# Helix and strands: fitting a minibinder to an N-6 DNA methylase

The surface our binder covers combines an exposed strand edge, proline-rich loops and a patch of greasy helical side chains. It belongs to an N-6 DNA methylase from Nocardioides, and the sequence shown may be just one domain of that protein.

Target: MADERERTEALATAYEDRLVAELPDERRTRGAFYTPPGLVDWILDRALTRGASRVLDPACGTGHFLVAAARRLGDVRAVHGSDLDPEAVRIARLRLQAEDPTVPAEEIAARVRVADGLTAWEGERFDAVVGNPPFLGQLKRRTAGQRGGL

Starting binder: MRELILEMWEYTDKLYELAEAGDKEGFEKFMKEAKEKMLKKYNVVFFANMATPDGVINLAMSAKYLEN

This is the structural model for those sequences.
């Protein structure tokens, strides 16, 4: 119970380690799947000025920006996210649930969606949009380099 | 909302390209231009930064709406 944050963060680490292990020769780019905490903090210091109450990460992965933003705002209901990978979203939802066990799971699920971030939030308004840009773009560039080189 | 997110993600490709080339001046110039455009077009304050632990490029971005 008190270890739920730790347990769910371990799920995110394991997920990211599996992604890195599945990418040949991209071990040097391992950090591209794990956003350094200092970079998250740098962005959130600038995005979450006083009064921010609705924040979006439209390619949230396992929720590094969402969890950090929820902690800063003191409110898991303030953060919203999407990712195409259901496993990533499941982990992000569990991590946010661990931050505030009193919030119903359906409210977290409504805010953190398995969806295309370009379409999932149409018609909604946010105070800020944050995140590490789409992982697939970096993956495709690395994969294309290997295909073309050797 | 789609337009803003798409444009932020398109900036990723350019910023990553400049970072891979080691073009620090191009990166800084692009960031200055992107900030001006994002303010004018979307009324947002745009930030991006990168970290390269062990030679691995990590990018992060934000767009914060101004209340006007």
């Amino acid at each position: 119970m008190a270890d739920e944050r730790e347990r769910t963060e371990a799920l995110a680490t394991a997920y990211e380690d599996r992604l890195v292990a599945e990418l040949p020769d991209e071990r040097r780019t391992r950090g591209a799947f794990y956003t350094p905490p200092g970079l998250v903090d740098w962005i959130l210091d600038r995005a979450l000025t006083r009064g921010a109450s609705r924040v979006l990460d439209p390619a949230c992965g396992t929720g590094h920006f969402l969890v950090a933003a929820a902690r800063r705002l003191g409110d898991v209901r303030a953060v919203h996210g999407s990712d195409l990978d259901p496993e990533a979203v499941r982990i992000a939802r569990l991590r946010l649930q661990a931050e505030d066990p009193t919030v119903p799971a359906e409210e977290i699920a409504a805010r953190v969606r398995v969806a295309d971030g370009l379409t999932a939030w149409e018609g909604e308004r946010f105070d800020a949009v944050v995140g590490n840009p789409p992982f697939l773009g970096q993956l495709k560039r690395r994969t294309a380099g290997q295909r073309g080189g050797l | 909302m789609r337009e803003l997110i798409l444009e932020m993600w398109e900036y990723t490709d350019k910023l990553y390209e400049l970072a891979e080339a080691g073009d620090k001046e191009g990166f800084e110039k692009f960031m200055k231009e992107a900030k001006e455009k994002m303010l004018k077009k979307y009324n947002v304050v745009f930030f991006a930064n990168m970290a390269t632990p062990d030679g691995v490029i990590n990018l992060a971005m934000s767009a914060k709406y101004l209340e006007n």

The 68-residue minibinder meets this surface with its first helix and two strands, the second of which pairs with the target's backbone. All structures here are computed, and every verdict on binding is a prediction drawn from a modeled interface, with nothing measured.

A script picks the mutations, always in the binder. Each candidate is built on the working design, the best so far, and replaces it only by coming out ahead.

## The two strands

Problem: What happens with Ala48Phe in the first strand, Asp54Gln in the loop and Asn58Leu in the second strand?

Solution: The result is a large predicted loss. Leu58 keeps asparagine's contact with target Pro36 but drops Gly31. Phe48 only grazes target Trp42, and position 54 has no lasting contact either way. These small shifts do not explain the size of the loss.

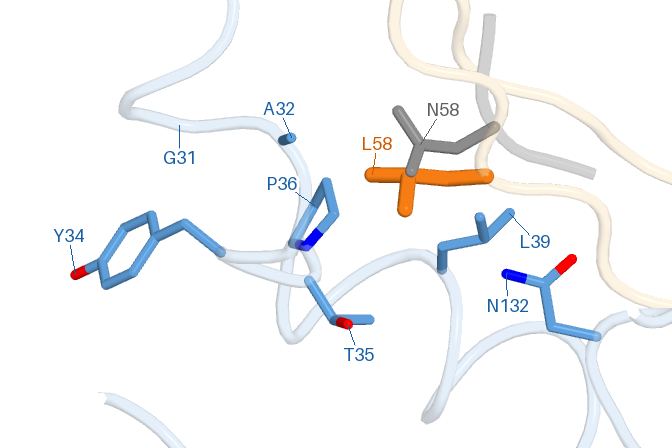
Asn58Leu near target Gly31 and Pro36, with the old side chain gray, the new one orange and target residues blue. Dashes in these pictures mark polar contacts in a single prediction; some don't hold up in repeat predictions, and the text doesn't count them.

Problem: How does the starting design take Asp13Asn in the helix, with Asn49Lys and Tyr65Arg in the strands?

Solution: The prediction is about level, so none is kept. Asn13 reaches target Leu136, and Lys49 still rests on Leu39 and Trp42. Arg65 trades tyrosine's packing on target Phe126 for a hydrogen bond to its backbone, but sits near the like-charged Arg125, which may offset the benefit.

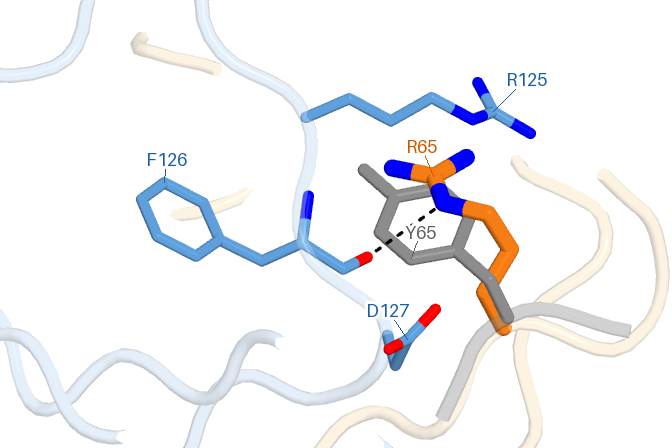
Tyr65Arg beside target Arg125, Phe126 and Asp127.

Problem: What if Tyr65Arg comes with two other strand mutations, Pro53Glu and Met61Tyr?

Solution: This candidate comes out ahead in the prediction and becomes the working design. Tyr61 keeps methionine's backbone bond to target Gly131 and its contact with Pro133, while the broad ring also covers Val129 and Val130. Glu53 loosens proline's contact with target Pro36, and Arg65 behaves as before. The wider packing may help, but no mutation is tested alone.

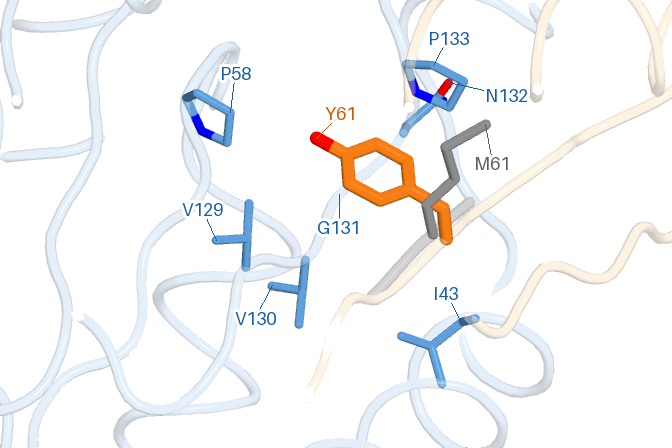
Met61Tyr against target Val129, Val130, Gly131 and Pro133.

Problem: Where does a combination of Met1Ile at the N-terminus and Ala48Leu, Met50Tyr and Ala60Tyr in the strands lead?

Solution: It is predicted to diminish binding sharply. Ala60 nestles against target Leu39, Ile43 and Phe65. Tyrosine adds Thr35, Pro36, Asn132 and a hydrogen bond to Tyr34's backbone, yet binder Trp9 and Phe47 lose contacts, suggesting that the ring wedges the partners apart. Ile1 adds target Glu122, while positions 48 and 50 stay peripheral.

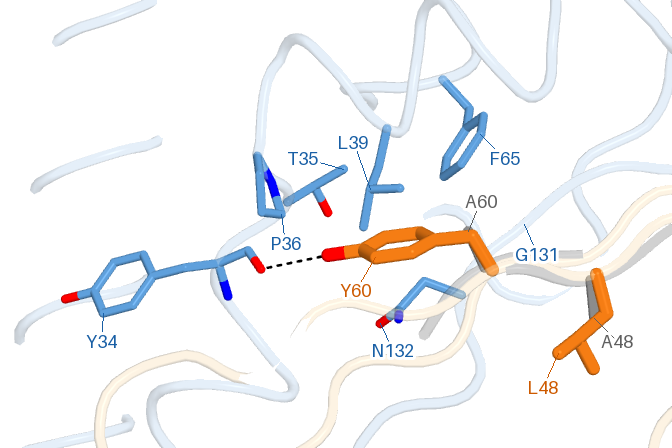
Ala60Tyr and Ala48Leu, with target Tyr34, Leu39, Phe65 and Asn132.

Problem: Can the strands accommodate Asn49Lys, Leu59Met, Tyr61Arg and Lys64Arg together?

Solution: The candidate falls far behind in the prediction, and the binder docks differently. Lys49 now forms a salt bridge with target Asp57 and takes over the backbone bond to Gly131. Met59 moves from target Pro133 to Leu39, and both arginines lose their positions' contacts. Lys49 left the pose intact earlier, so a charge at the greasy site of position 61 is a likelier suspect.

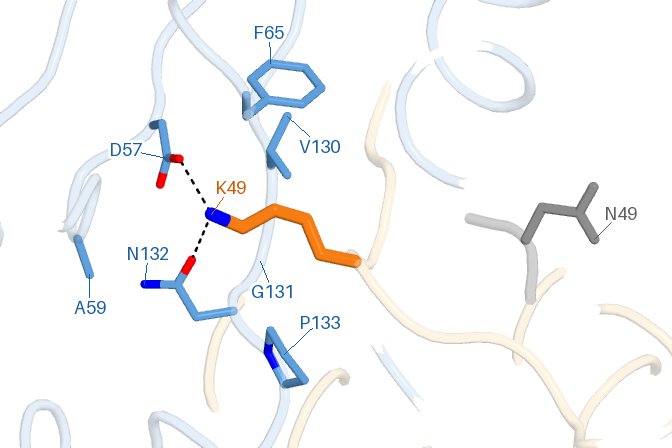
Asn49Lys near target Asp57, Gly131 and Asn132, with the old binder laid onto the new pose.

Problem: What comes of Val45Glu and Ala48Val in the first strand, plus Asn58His and Ser62Ala in the second?

Solution: A predicted gain follows, and all four enter the working design. Where asparagine touched only target Pro36, His58 also lies against Tyr34 and hydrogen-bonds to its backbone, a natural role for a polar ring. Ala62 loosens serine's contact with target Val130, Val48 skims Trp42, and Glu45 makes no steady contact. His58 is the most visible change, though the credit belongs to the set.

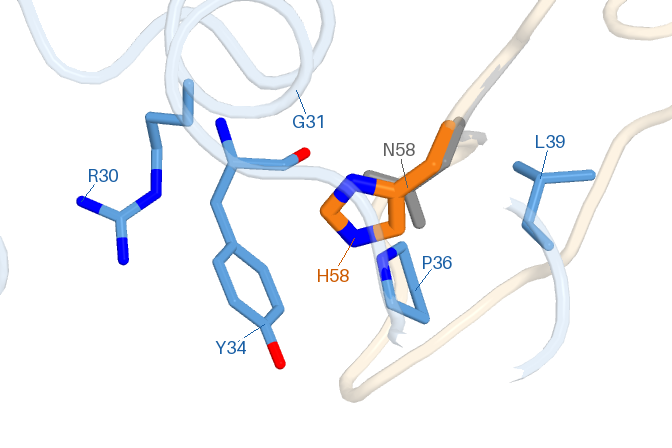
Asn58His beside target Tyr34 and Pro36.

## Where helix and strands flank the target's loops

Problem: How does Trp9Phe in the helix fare alongside Tyr61Lys, Ala63Met and Lys64Ile in the second strand?

Solution: The predicted loss is large, and the pose changes. Trp9 spans target Pro58, Leu118, Pro133, Pro134, Leu136 and Leu139, whereas the smaller phenylalanine holds only Pro58 and Leu118. Strand pairing breaks too: Lys61 bonds to target Thr35 instead of Gly131, Met63 leaves Val129 for Phe135, and Ile64 leaves Ala47 and Thr49. With both helix and strand disturbed, the cause cannot be pinned on either.

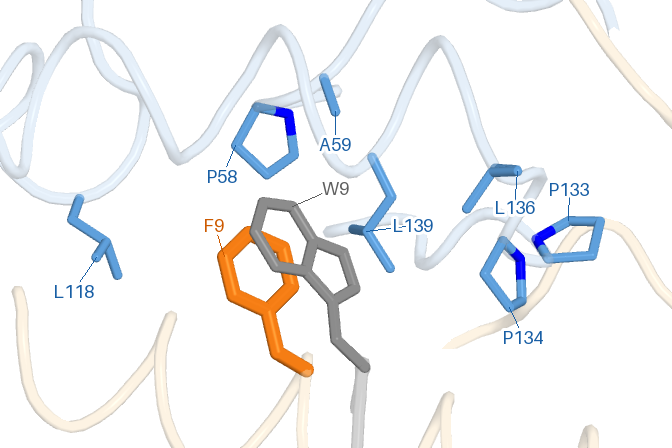
Trp9Phe with target Pro58, Leu118, Pro133 and Leu136.

Problem: What about Tyr16Phe in the helix, with Asn49Gly and Tyr61Met in the strands?

Solution: Predicted binding hardly moves, and the working design stands. Phe16 packs on target Arg28 as tyrosine did, while Gly49 largely releases Leu39 and Trp42. Met61 gives up target Val130 but retains Pro133 and the backbone bond to Gly131, so an aromatic ring seems optional here.

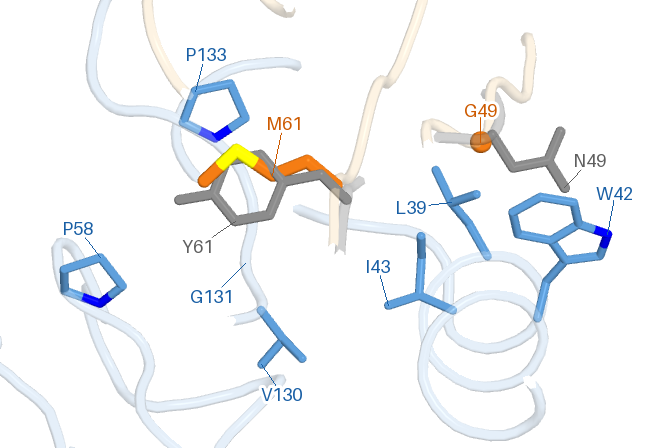
Tyr61Met and Asn49Gly, with target Leu39, Trp42, Gly131 and Pro133.

Problem: What do Leu4Ser in the helix and Val48Ile and Ala60Trp in the strands do?

Solution: They come out far behind in the prediction. Ser4 loses a faint touch on target Val129, and Ile48 remains marginal. Trp60 reaches target Thr35, Pro36 and Asn132 but loses Ile43, and binder Phe47 again lifts off target Trp42. The resemblance to Tyr60 suggests too little room for a ring.

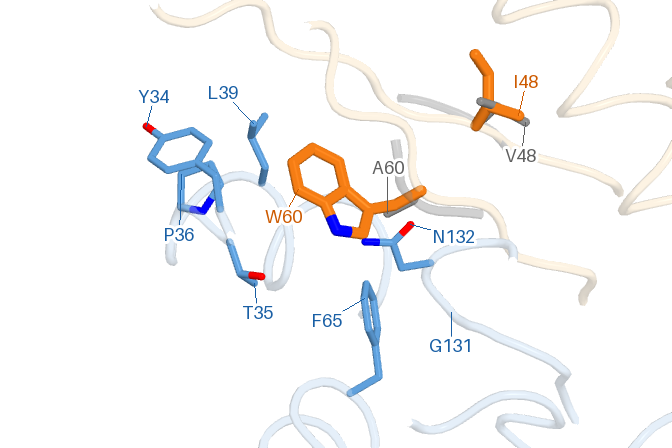
Ala60Trp and Val48Ile, with target Thr35, Pro36, Leu39 and Phe65.

Problem: How does the interface respond to Tyr16His in the helix and His58Gly and Leu59Gln in the second strand?

Solution: It is a draw in the prediction, so nothing carries forward. Gly58 gives up the hydrogen bond to target Tyr34. Meanwhile Gln59 keeps leucine's contact with target Pro133 and bonds to Asn132, and His16 touches Gly31 as well as Arg28. Either these additions compensate or His58 matters less than its contacts imply.

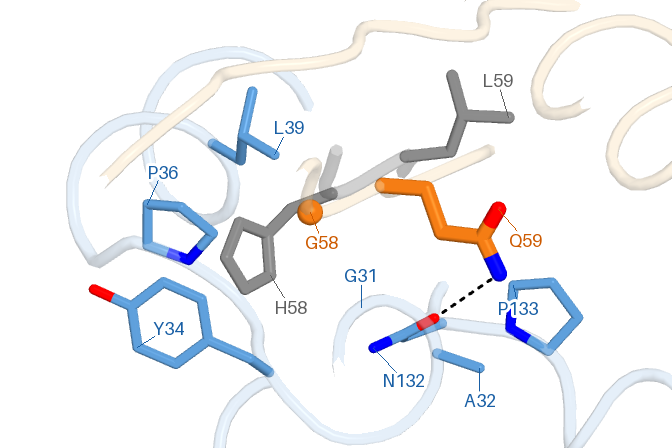
Leu59Gln and His58Gly near target Tyr34, Asn132 and Pro133.

Problem: What follows from Met8Ser and Glu10Lys in the helix, with Thr52Glu and Glu53Val in the first strand?

Solution: There is no clear predicted change, and the working design stays. Ser8 loses methionine's contact with target Val129, while Lys10 settles onto Leu136. Val53 only brushes target Pro36, where glutamate packed, and position 52 remains out of contact. These positions appear to have some latitude.

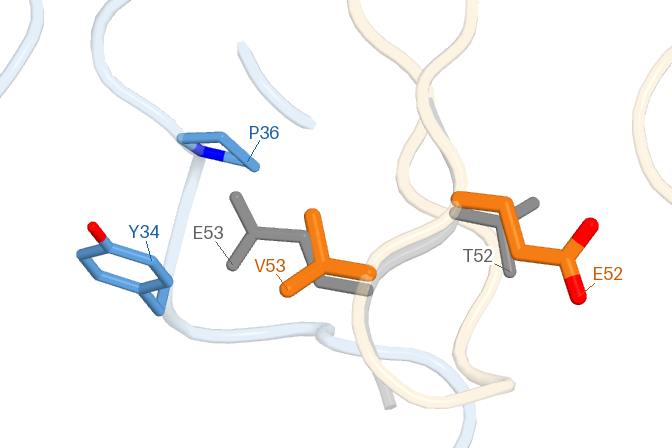
Glu53Val and Thr52Glu near target Tyr34 and Pro36.

Problem: What is the effect of smaller side chains, Ile5Ala and Glu10Gly in the helix and Tyr61Val in the second strand?

Solution: Together they are predicted to diminish binding greatly. Ile5 packs on target Pro58 and Leu118, which alanine is too short to do. Gly10 loses only a glancing contact with target Leu136, but glycine can destabilize a helix. Val61 keeps the same Gly131 bond and Pro133 contact as the tolerated methionine, so suspicion leans toward the helix mutations.

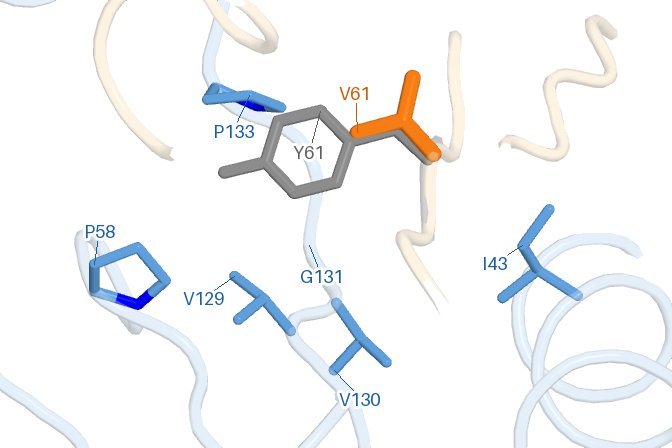
Tyr61Val with target Val130, Gly131 and Pro133.

## The strands against the target's helices

Problem: How do the strand mutations Asn49Leu, His58Tyr and Ala60Gly compare?

Solution: They finish about even in the prediction and are not kept. Leu49 stays on target Trp42 and swaps Leu39 for Ile43. Tyr58 lacks histidine's hydrogen bond but spreads onto target Arg30 and Gly31. Gly60 surrenders most of alanine's packing, suggesting that this site forgives a gap more readily than extra bulk.

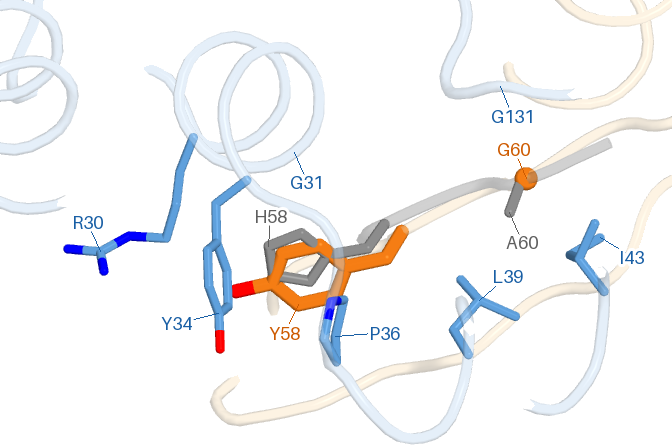
His58Tyr and Ala60Gly, with target Arg30, Tyr34, Leu39 and Ile43.

Problem: What results from Arg2Glu and Tyr16Glu in the helix, plus Ala60Met and Arg65Lys in the second strand?

Solution: The candidate comes out behind in the prediction. Glu2 loses a backbone hydrogen bond to target Glu122, Glu16 leaves Arg28, and Lys65 loses the bond to Phe126. Binder Asp13's salt bridge to target Arg28 also disappears. Met60 adds target Thr35, Val40 and Asn132, and its flexible chain may crowd the site less than a ring, though the other mutations blur that comparison.

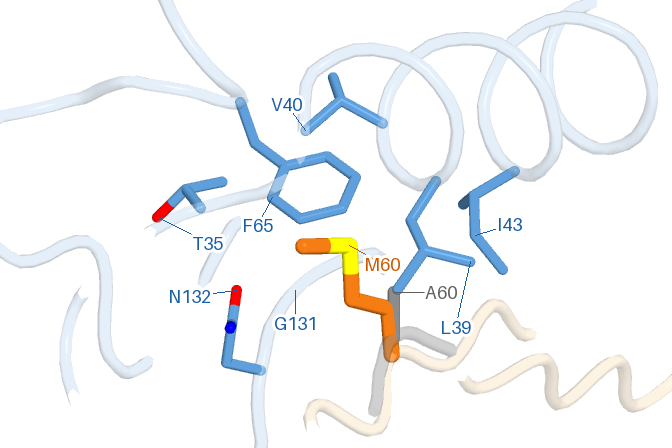
Ala60Met among target Leu39, Val40, Ile43 and Phe65.

Problem: What happens when His58Tyr joins Phe47Thr and Glu53Lys in the first strand and Glu67Lys in the tail?

Solution: The prediction is essentially unchanged, leaving the working design in place. Thr47 keeps target Trp42 but not Arg46, Lys53 leaves Pro36, and position 67 stays out of contact. Tyr58 again packs on target Tyr34 and Pro36 without the hydrogen bond, further evidence that this bond is replaceable.

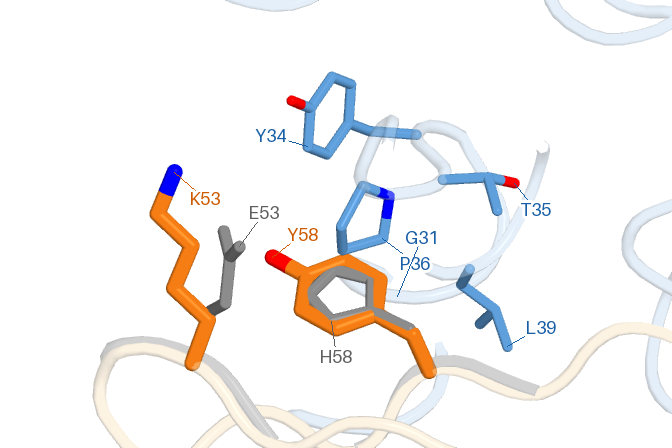
His58Tyr and Glu53Lys near target Gly31, Tyr34 and Pro36.

## The helix and the paired strand

Problem: How do Arg2His and Asp13Met in the helix combine with Ala62Leu and Ala63Lys in the second strand?

Solution: They bring a steep predicted loss. Met13 gains greasy contacts with target Pro133 and Leu139 but forfeits the Arg28 salt bridge, and His2 loses the bond to Glu122. Leu62 finds almost nothing to pack against, and Lys63 no longer pairs with target Val129. Since the salt bridge also vanished in a level candidate, disrupted strand pairing is the more plausible cause.

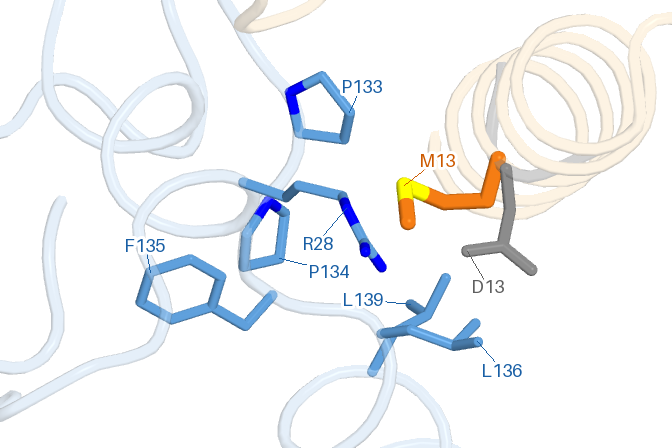
Asp13Met near target Arg28, Pro133, Leu136 and Leu139.

Problem: What do Met1Ser at the N-terminus, Glu10Ala in the helix and Glu53Gln in the first strand produce?

Solution: This candidate lands far behind in the prediction, and the binder cannot be placed reliably. Previously Met1 lay on target Trp121 and Phe126, Glu10 grazed Leu136, and Glu53 touched Pro36. Small, polar serine is a poor match for two aromatic rings, but without a trustworthy pose that explanation remains a guess.

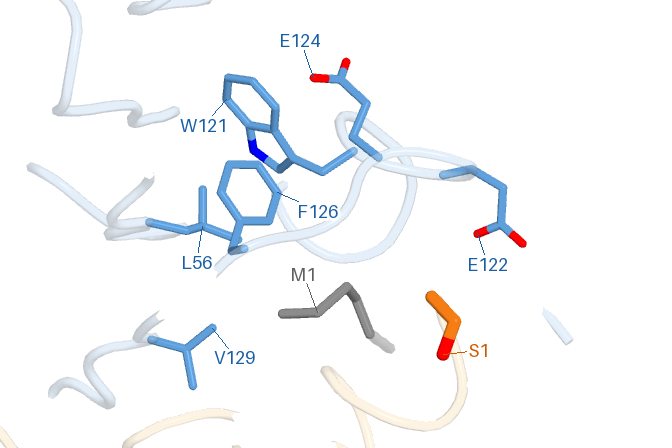
Met1Ser with target Trp121, Glu122 and Phe126.

## What this surface asks of a binder

The best design overall carries Val45Glu, Ala48Val, Pro53Glu, Asn58His, Met61Tyr, Ala62 in place of serine, and Tyr65Arg. It comes out ahead of the start in the prediction, with a confidently modeled interface.

Final binder: MRELILEMWEYTDKLYELAEAGDKEGFEKFMKEAKEKMLKKYNVEFFVNMATEDGVIHLAYAAKRLEN

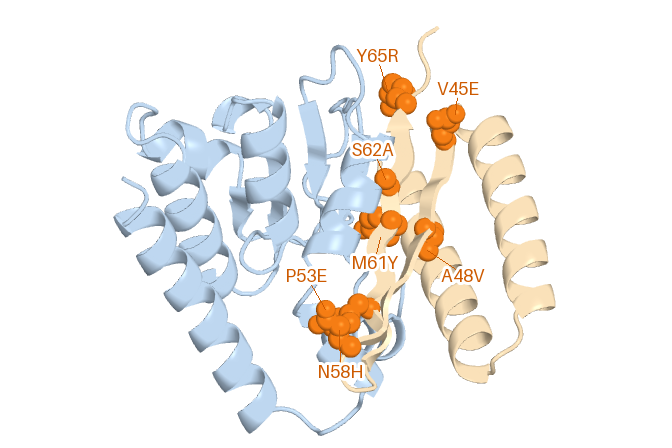
The final complex, with the target pale blue, the binder pale orange and side chains that differ from the start as orange spheres.

The predictions favor a second strand whose positions 61, 63 and 65 pair with the backbone of target Gly131, Val129 and Asp127. Tyrosine or methionine suits position 61, over target Pro133. Position 60 does best small, as alanine or glycine beside target Leu39 and Ile43, and alanine serves at 62 and 63.

At the N-terminus and along the helix, they favor keeping the hydrophobic Met1, Ile5 and Trp9 against target Trp121, Phe126, Leu118 and the nearby prolines. A ring at binder position 16 suits target Arg28, while positions 49, 53 and 58 accept a range of side chains.

Because mutations come in groups, the cautions are inferences: avoid bulk at 60, positive charge at 61 or 63, and shrinking the helix's hydrophobic anchors. On this surface, extra contacts seem to be worth little if they disturb the strand pairing or the packing around it.